# Mutational analysis of a minibinder against an archaeal phosphatase family protein

The target was a low molecular weight phosphatase family protein from an Archaeoglobi archaeon.

Target sequence: MFRSILFVCVGNLCRSPMAEGIFRRMCEENGVRVRVYSAGTNACNLKVPEEAIRAAKIYGADISGHRPRQLTQEIASQYEAIIAMTRDVANRTEEIVDHEVIMTLGDFARIGDWDIPDPWGKGFDEYVRCARMIHAALEKALQRYYL

Starting binder sequence: GDPIVDRLLELAAANPEIKRELKELAERGKNDPEIRKVMSFVKYQAEHADSQEHRERFFRLLIEYLREQLS

In silico complex, binder last:
Amino acid sequence: MFRSILFVCVGNLCRSPMAEGIFRRMCEENGVRVRVYSAGTNACNLKVPEEAIRAAKIYGADISGHRPRQLTQEIASQYEAIIAMTRDVANRTEEIVDHEVIMTLGDFARIGDWDIPDPWGKGFDEYVRCARMIHAALEKALQRYYL
Amino acid sequence: GDPIVDRLLELAAANPEIKRELKELAERGKNDPEIRKVMSFVKYQAEHADSQEHRERFFRLLIEYLREQLS
């Protein structure tokens, strides 16, 4: 059971902020104590898209105040597990930080290939699809490891 | 010139209108560190785009950002 989790995607604008917010909300609702955070392998100072904010709200998460964060060794070392939104992001993460526990969201949930497509620039329906996939995987992980 | 701007324009070459507008704006913003991070992010997204249609959407988003920052 991990007590601190870092979700990672490319930009830290969409997928990993949604995962952070959704999982934090799920943990709070179930009385589960886990420190949750997120970062990007290539973060920048863009605003979190309104579509991501709206999609996260479907699952009770408010990410409107999220500011993108660059993944660094210092950040990575503060968390017991790094959960990447895709295999490619997991591989990239291994290139830029030294950490003993890096896996994909699908690995974390033990549901096989469950890479979350990048919704950036692709319309609200794609953000909703991504949020649904993220929520489904995190619900399985919560049940398996924390409840 | 600038490696990030050169790469963005190379990736935008399939649409001359987008390339021309992006060139003007990117040259104006290329020395701003925060703008450079955004251009680097969009370069990465464009390199990994699933289609030319998505790549063009990404460039239009970058153009909108640059217009806002440089206005």

Nothing here was measured; all structures and effects on binding were predicted.

## The helix 3 and helix 4 face of the binder

The model suggested that E34D, S40P, F41L and F58Y together left affinity far lower than that of the starting design, the first baseline. The candidate could not be placed reliably on the target. In the baseline, binder Phe41 on helix 3 lay against target Val10, Gly11, Leu13, Cys44, Leu46 and Trp120, and binder Phe58 on helix 4 met target Trp120 and Gly121. Leucine may have covered less of the first patch, and proline may have distorted helix 3, but neither effect was isolated.

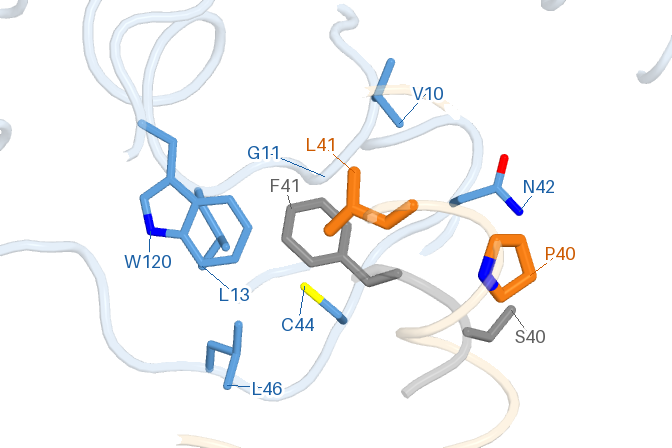
F41L and S40P near target Val10, Leu13, Cys44 and Trp120, with old side chains in gray, new ones in orange and target residues in blue. Only one of the repeated predictions is pictured each time, with dashes for its possible hydrogen bonds; only those that persist from model to model count as bonds in the text.

With K37S, Y44R, R57H and L61I made in the starting binder, predicted binding went down sharply. No dependable bound structure emerged. Binder Lys37, Tyr44 and Leu61 had rested on target Cys44, Val10 and Trp120, respectively, while binder Arg57 had only grazed target Gly121 and Lys122. The mutations may therefore have disturbed packing on both helices at once, and they were not kept.

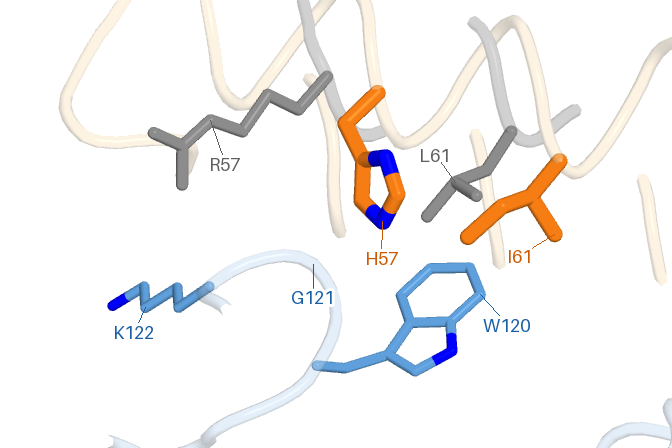
L61I and R57H beside target Trp120, Gly121 and Lys122.

When K37I, F41L, H54L and R57I were introduced, the modelled complex was much weaker. Its geometry was uncertain, and the baseline stood. This candidate again removed the ring of binder Phe41, along with binder His54, which had lain against target Lys122. Three added hydrophobic side chains apparently offered no substitute for the original fit.

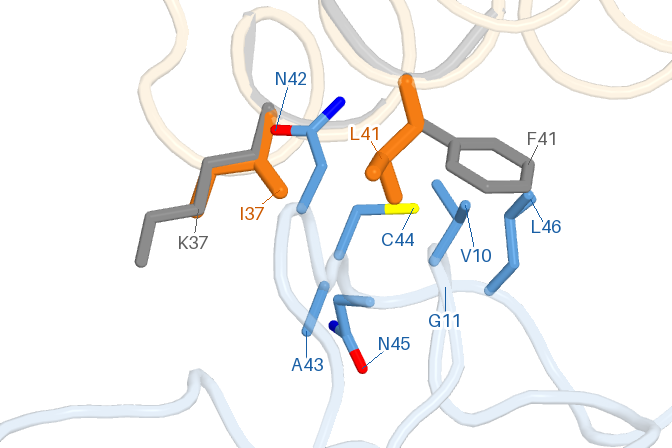
F41L and K37I, overlaid on the baseline pose, near target Val10, Gly11, Cys44 and Leu46.

The model indicated that F41I, Y44N, H54V and F58L left affinity lower than before. Binder Ile41 reached only target Cys44 and Trp120, Asn44 made no lasting contact, and Leu58 kept target Trp120 but lost Gly121. Binder Val54 met target Gly121 and Lys122.

The binder also shifted. Its Lys37 gained a hydrogen bond to the backbone of target Ala43, and its Arg57 a salt bridge to target Glu51. However, its Lys37 and Val38 left target Cys44, and its Gln45 lost a hydrogen bond to target Asp118. The new polar contacts seemingly did not repay these losses, and the candidate was dropped.

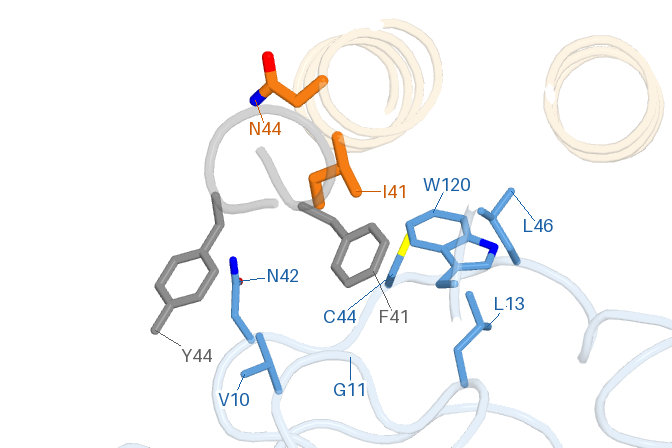
F41I and Y44N near target Val10, Leu13, Cys44 and Trp120.

With V42F, Q45M, R57K and F58I in the binder, computed binding went down, so the baseline was retained. Binder Phe42 reached target Leu46 and Trp120, where valine had only brushed Trp120, and binder His54 gained a hydrogen bond to the Trp120 backbone. Binder Met45 still lay against target Asp118 and Trp120 but lacked the amide with which glutamine had bonded to the aspartate. Binder Ile58 lost target Gly121, and binder Lys37 lost target Cys44. The missing Asp118 bond was one plausible cost among several.

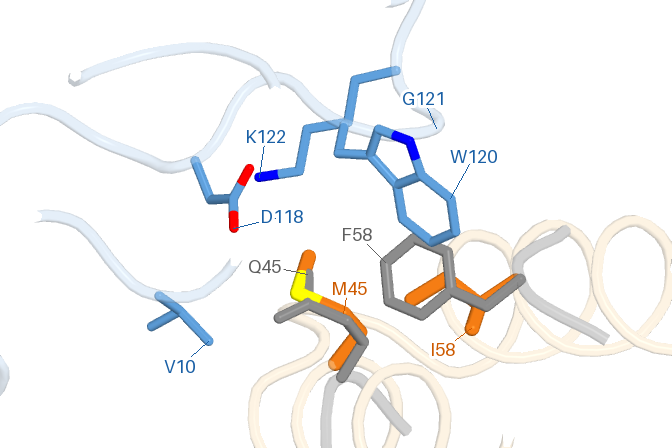
Q45M and F58I beside target Asp118, Trp120 and Gly121.

## Contacts around target Val10, Cys44 and Trp120

When Y44H was introduced alone, the predicted complex was weaker. Binder Tyr44 had rested on target Val10, whereas histidine held no stable contact. Binder Phe41 also lost Val10, and binder Lys37 lost target Cys44. In this background, the larger tyrosine ring may have helped seat helix 3, and it was retained.

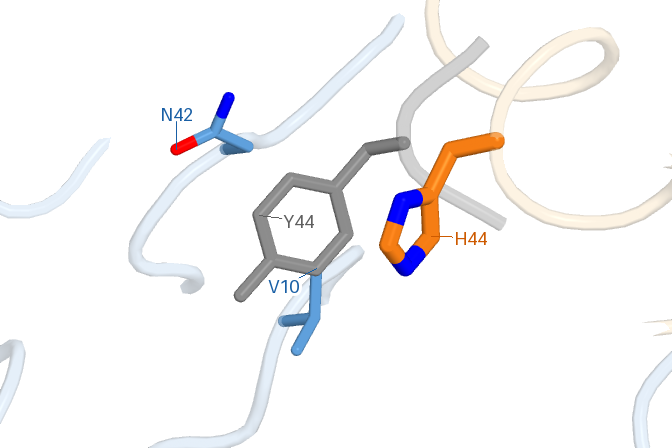
Y44H near target Val10 and Asn42.

The model suggested that L61M left affinity higher than before. On helix 4, binder Leu61 had touched only target Trp120, while methionine reached both Trp120 and Gly121. Binder Arg57 also gained a hydrogen bond to the Gly121 backbone. The longer, unbranched side chain probably followed this target loop more closely, since glycine leaves the backbone accessible. This candidate became the baseline.

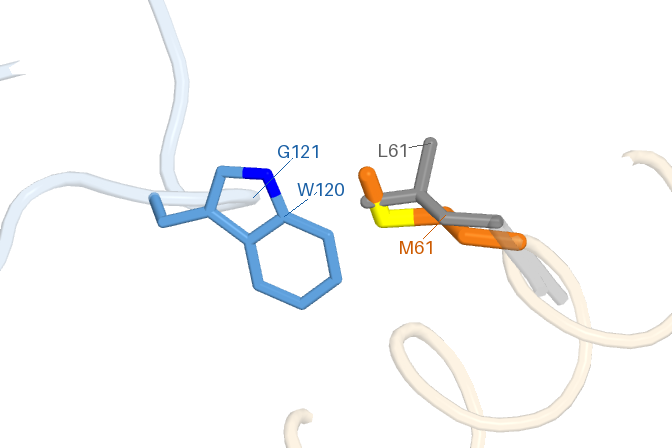
L61M beside target Trp120 and Gly121.

With Y44D, Q45M, R57L and F58L added to the new baseline, predicted binding fell steeply. The model settled on no reliable arrangement, and the candidate was discarded. Methionine and leucine side chains could not supply the hydrogen bonds from binder Gln45 to target Asp118 and from binder Arg57 to target Gly121. That loss may have compounded the removal of aromatic rings facing target Val10 and Trp120.

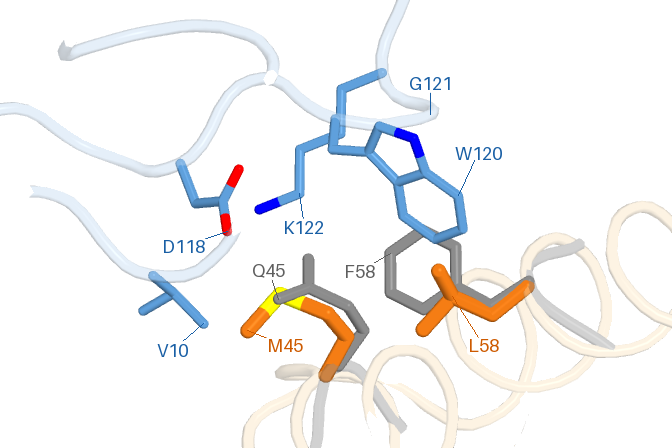
Q45M and F58L, overlaid on the baseline pose, near target Asp118, Trp120 and Gly121.

When Y44E was introduced by itself, the computed complex was much weaker. No trustworthy pose was obtained. A charged carboxylate was presumably a poor replacement for the binder ring lying on nonpolar target Val10, at least with the rest of this baseline unchanged. The mutation was set aside.

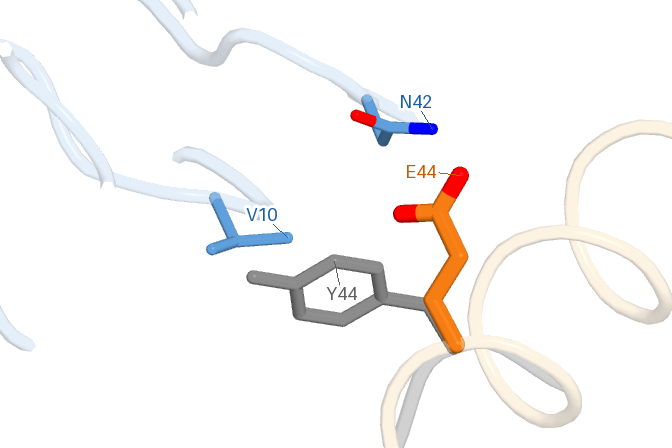
Y44E, overlaid on the baseline pose, near target Val10 and Asn42.

According to the model, V38A alone left affinity far below the baseline's. Binder Val38 had sat against target Cys44 and Leu46, and the alanine candidate could not be positioned with confidence. Trimming the side chain to a methyl group may have left a gap that this particular sequence could not accommodate. The baseline was unchanged.

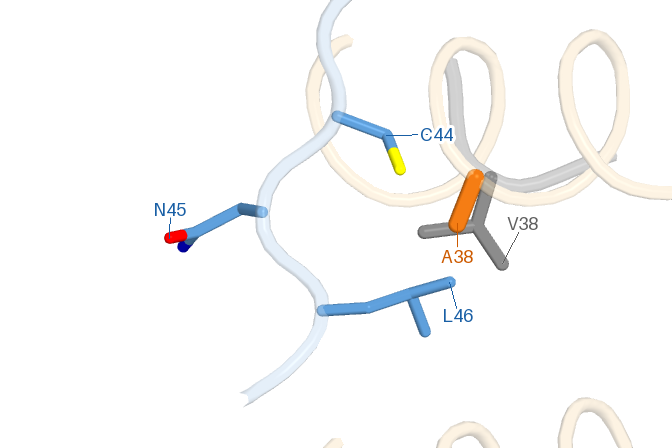
V38A beside target Cys44, Asn45 and Leu46.

## Contacts along the target loop from Asp118 to Lys122

With V38I, Q45R, D50W and H54E in the binder, binding was predicted to drop heavily. The bound arrangement was unresolved, and none of the mutations was kept. Binder Asp50, in the loop between helices 3 and 4, had formed a salt bridge with target Lys122, which tryptophan could not reproduce. Arginine at binder position 45 might in principle have paired with target Asp118, and glutamate at 54 with target Lys122, but matching charges apparently did not suffice in this combination.

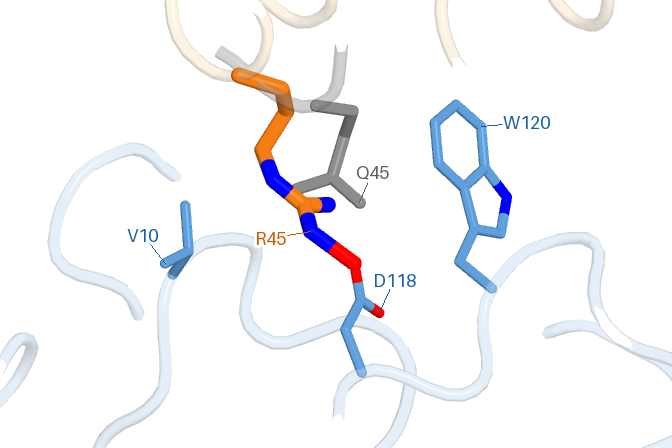
Q45R near target Val10, Asp118 and Trp120.

When V38Y, S40Y, Q45W and M61W were introduced, the modelled complex was far weaker. It had no well-defined geometry, and the baseline stood. Binder Ser40 had made no lasting contact, but binder Val38 already abutted target Cys44 and Leu46, and binder Gln45 and Met61 both touched target Trp120. Large rings at these occupied sites may have crowded the interface.

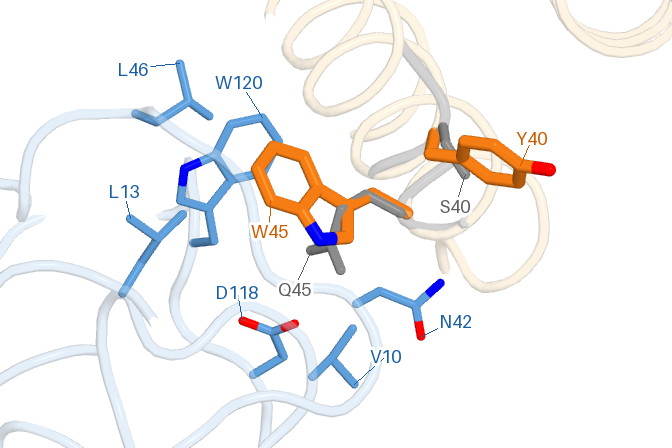
Q45W and S40Y, overlaid on the baseline pose, near target Asn42, Asp118 and Trp120.

The model suggested that V38A, Y44E, F58I and F59L together left affinity higher than before, and all four entered the baseline. Binder Ala38 kept target Cys44 but lost Leu46, Glu44 lost target Val10, and Ile58 and Met61 kept target Trp120 but lost Gly121. Binder position 59 had no persistent contact before or after. In exchange, binder Val42 settled against target Trp120, while binder His54 hydrogen-bonded to the Trp120 backbone and met target Gly121.

V38A and Y44E had each been strongly unfavorable alone, so their effects depended on the surrounding sequence. The smaller residues on helix 4 may have let the binder reseat around Trp120, and the same His54 bond had appeared in the earlier candidate containing F58I. That candidate had fared worse, however, and the contacts did not fully explain the reversal.

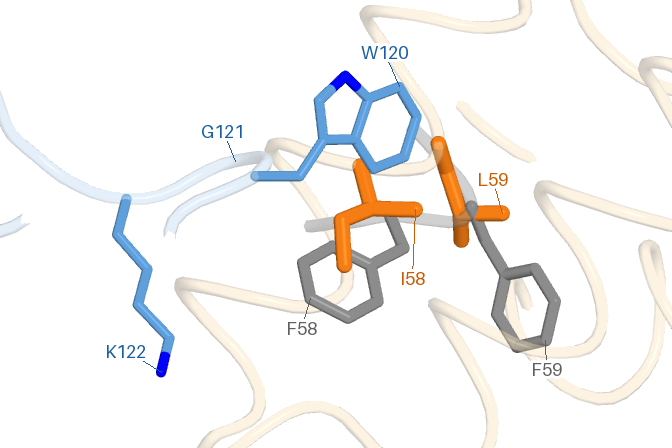
F58I and F59L with target Trp120, Gly121 and Lys122.

## The center and margins of the interface

With F41L as the only mutation to this baseline, predicted binding went down sharply. Binder Phe41 had spanned target Val10, Gly11, Leu13, Cys44, Leu46 and Trp120, whereas leucine retained only Gly11 and Cys44. The broad aromatic ring appeared to bridge separate target loops in a way that a smaller aliphatic group could not, consistent with the reduced reach of isoleucine seen earlier. Phenylalanine was retained.

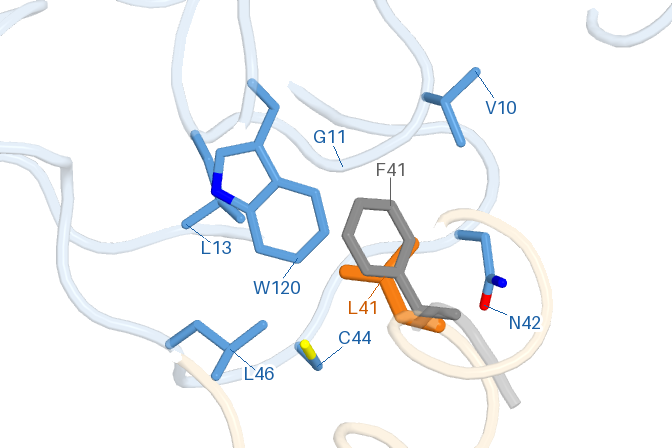
F41L among target Val10, Gly11, Leu13, Cys44, Leu46 and Trp120.

When V5I, R20K, A26L and S40N were introduced, the predicted complex was tighter, and this candidate became the baseline. None of these binder positions, spread over helices 1 to 3, held a stable contact with the target before or after, although binder Met61 regained target Gly121. An indirect effect through the binder's own fold was possible, but the contacts did not identify a responsible mutation.

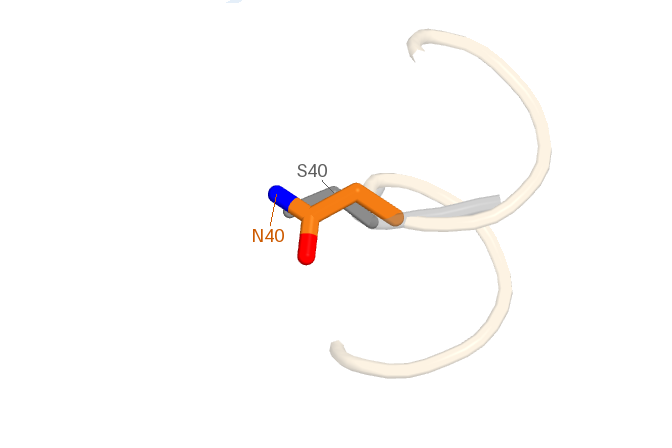
S40N, with no target residue close enough to be drawn.

The model indicated that D50W, R57Y, Y65T and Q69L left affinity far lower than before. The candidate lacked a credible pose and was dropped. In the baseline, binder Tyr65 hydrogen-bonded to target Asn45 and lay against Asn45 and Leu46, a reach that threonine probably lacked. The mutations also removed binder Asp50 and Arg57, the partners of target Lys122 and the Gly121 backbone, so polar anchors on two target loops may have been lost together.

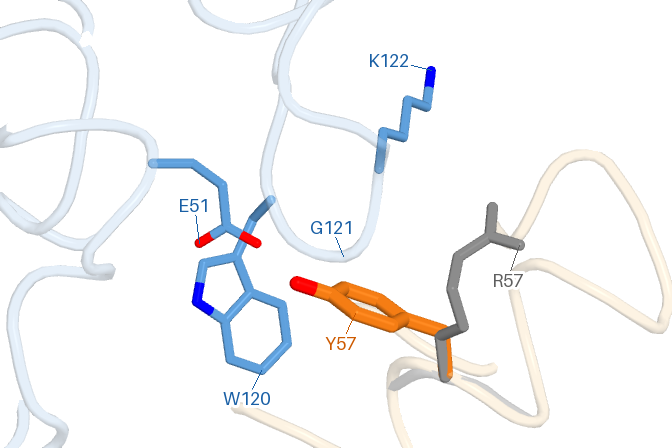
R57Y, overlaid on the baseline pose, near target Glu51, Trp120, Gly121 and Lys122.

With E34H, Q45D, H54T and I58Y in the binder, computed binding fell greatly. No reliable complex was obtained, and the baseline remained. Aspartate at binder position 45 would have set a negative charge near target Asp118 in place of a hydrogen-bond donor. Binder Thr54 may have been too short to reach the target Trp120 backbone, and binder Tyr58 may have fitted poorly against that tryptophan. These possibilities were not separated.

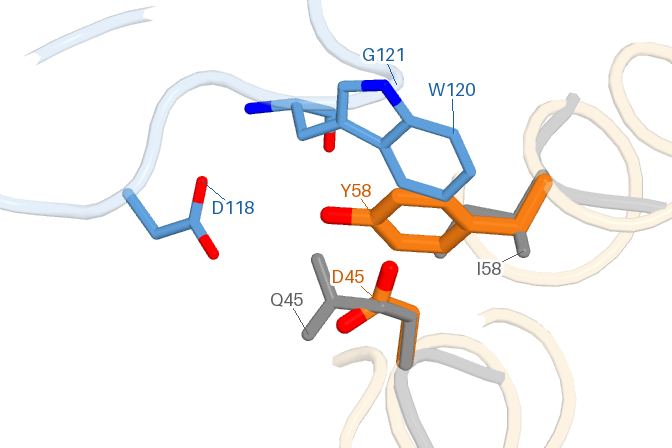
Q45D and I58Y, overlaid on the baseline pose, near target Asp118, Trp120 and Gly121.

## The interface as a whole

The best design carried V5I, R20K, A26L, V38A, S40N, Y44E, F58I, F59L and L61M. It was predicted to bind far better than the starting design, with a confidently modelled interface.

Final binder sequence: GDPIIDRLLELAAANPEIKKELKELLERGKNDPEIRKAMNFVKEQAEHADSQEHRERILRMLIEYLREQLS

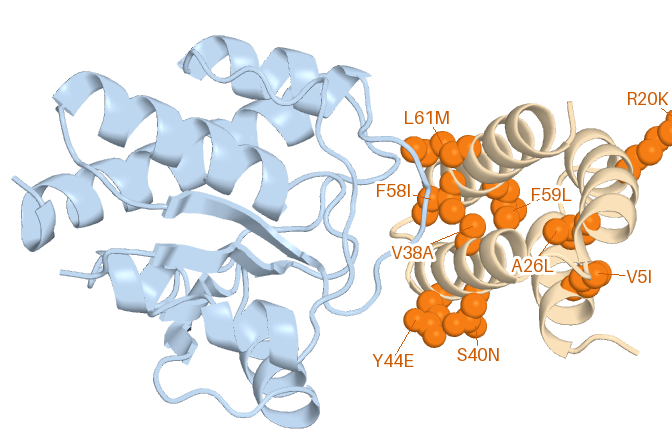
The final complex, with the target in pale blue, the binder in pale orange and side chains that differ from the start as orange spheres.

The predictions favored a binder that surrounded target Trp120 with nonpolar side chains while reaching the neighboring loops. Single mutations gave the clearest support for phenylalanine at binder position 41, which finally touched target Gly11, Leu13, Cys44, Leu46 and Trp120, and for flexible methionine over leucine at 61. Binder Val42 and Ile58 completed the packing around Trp120, and binder Ala38 met target Cys44.

Around this center, the favored design paired binder Gln45 with target Asp118, Asp50 with target Lys122, His54 and Arg57 with the target backbone at Trp120 and Gly121, and Tyr65 with target Asn45. These sites appeared to suit an acid at 50 and hydrogen-bonding side chains elsewhere, although none was mutated alone.

The predictions disfavored leucine or isoleucine at binder position 41, combinations that removed those polar partners, and several bulky aromatic rings added at once. Alanine at binder position 38 and glutamate at 44 were tolerated only when introduced together with F58I and F59L, so the predictions supported carrying those four mutations as a set.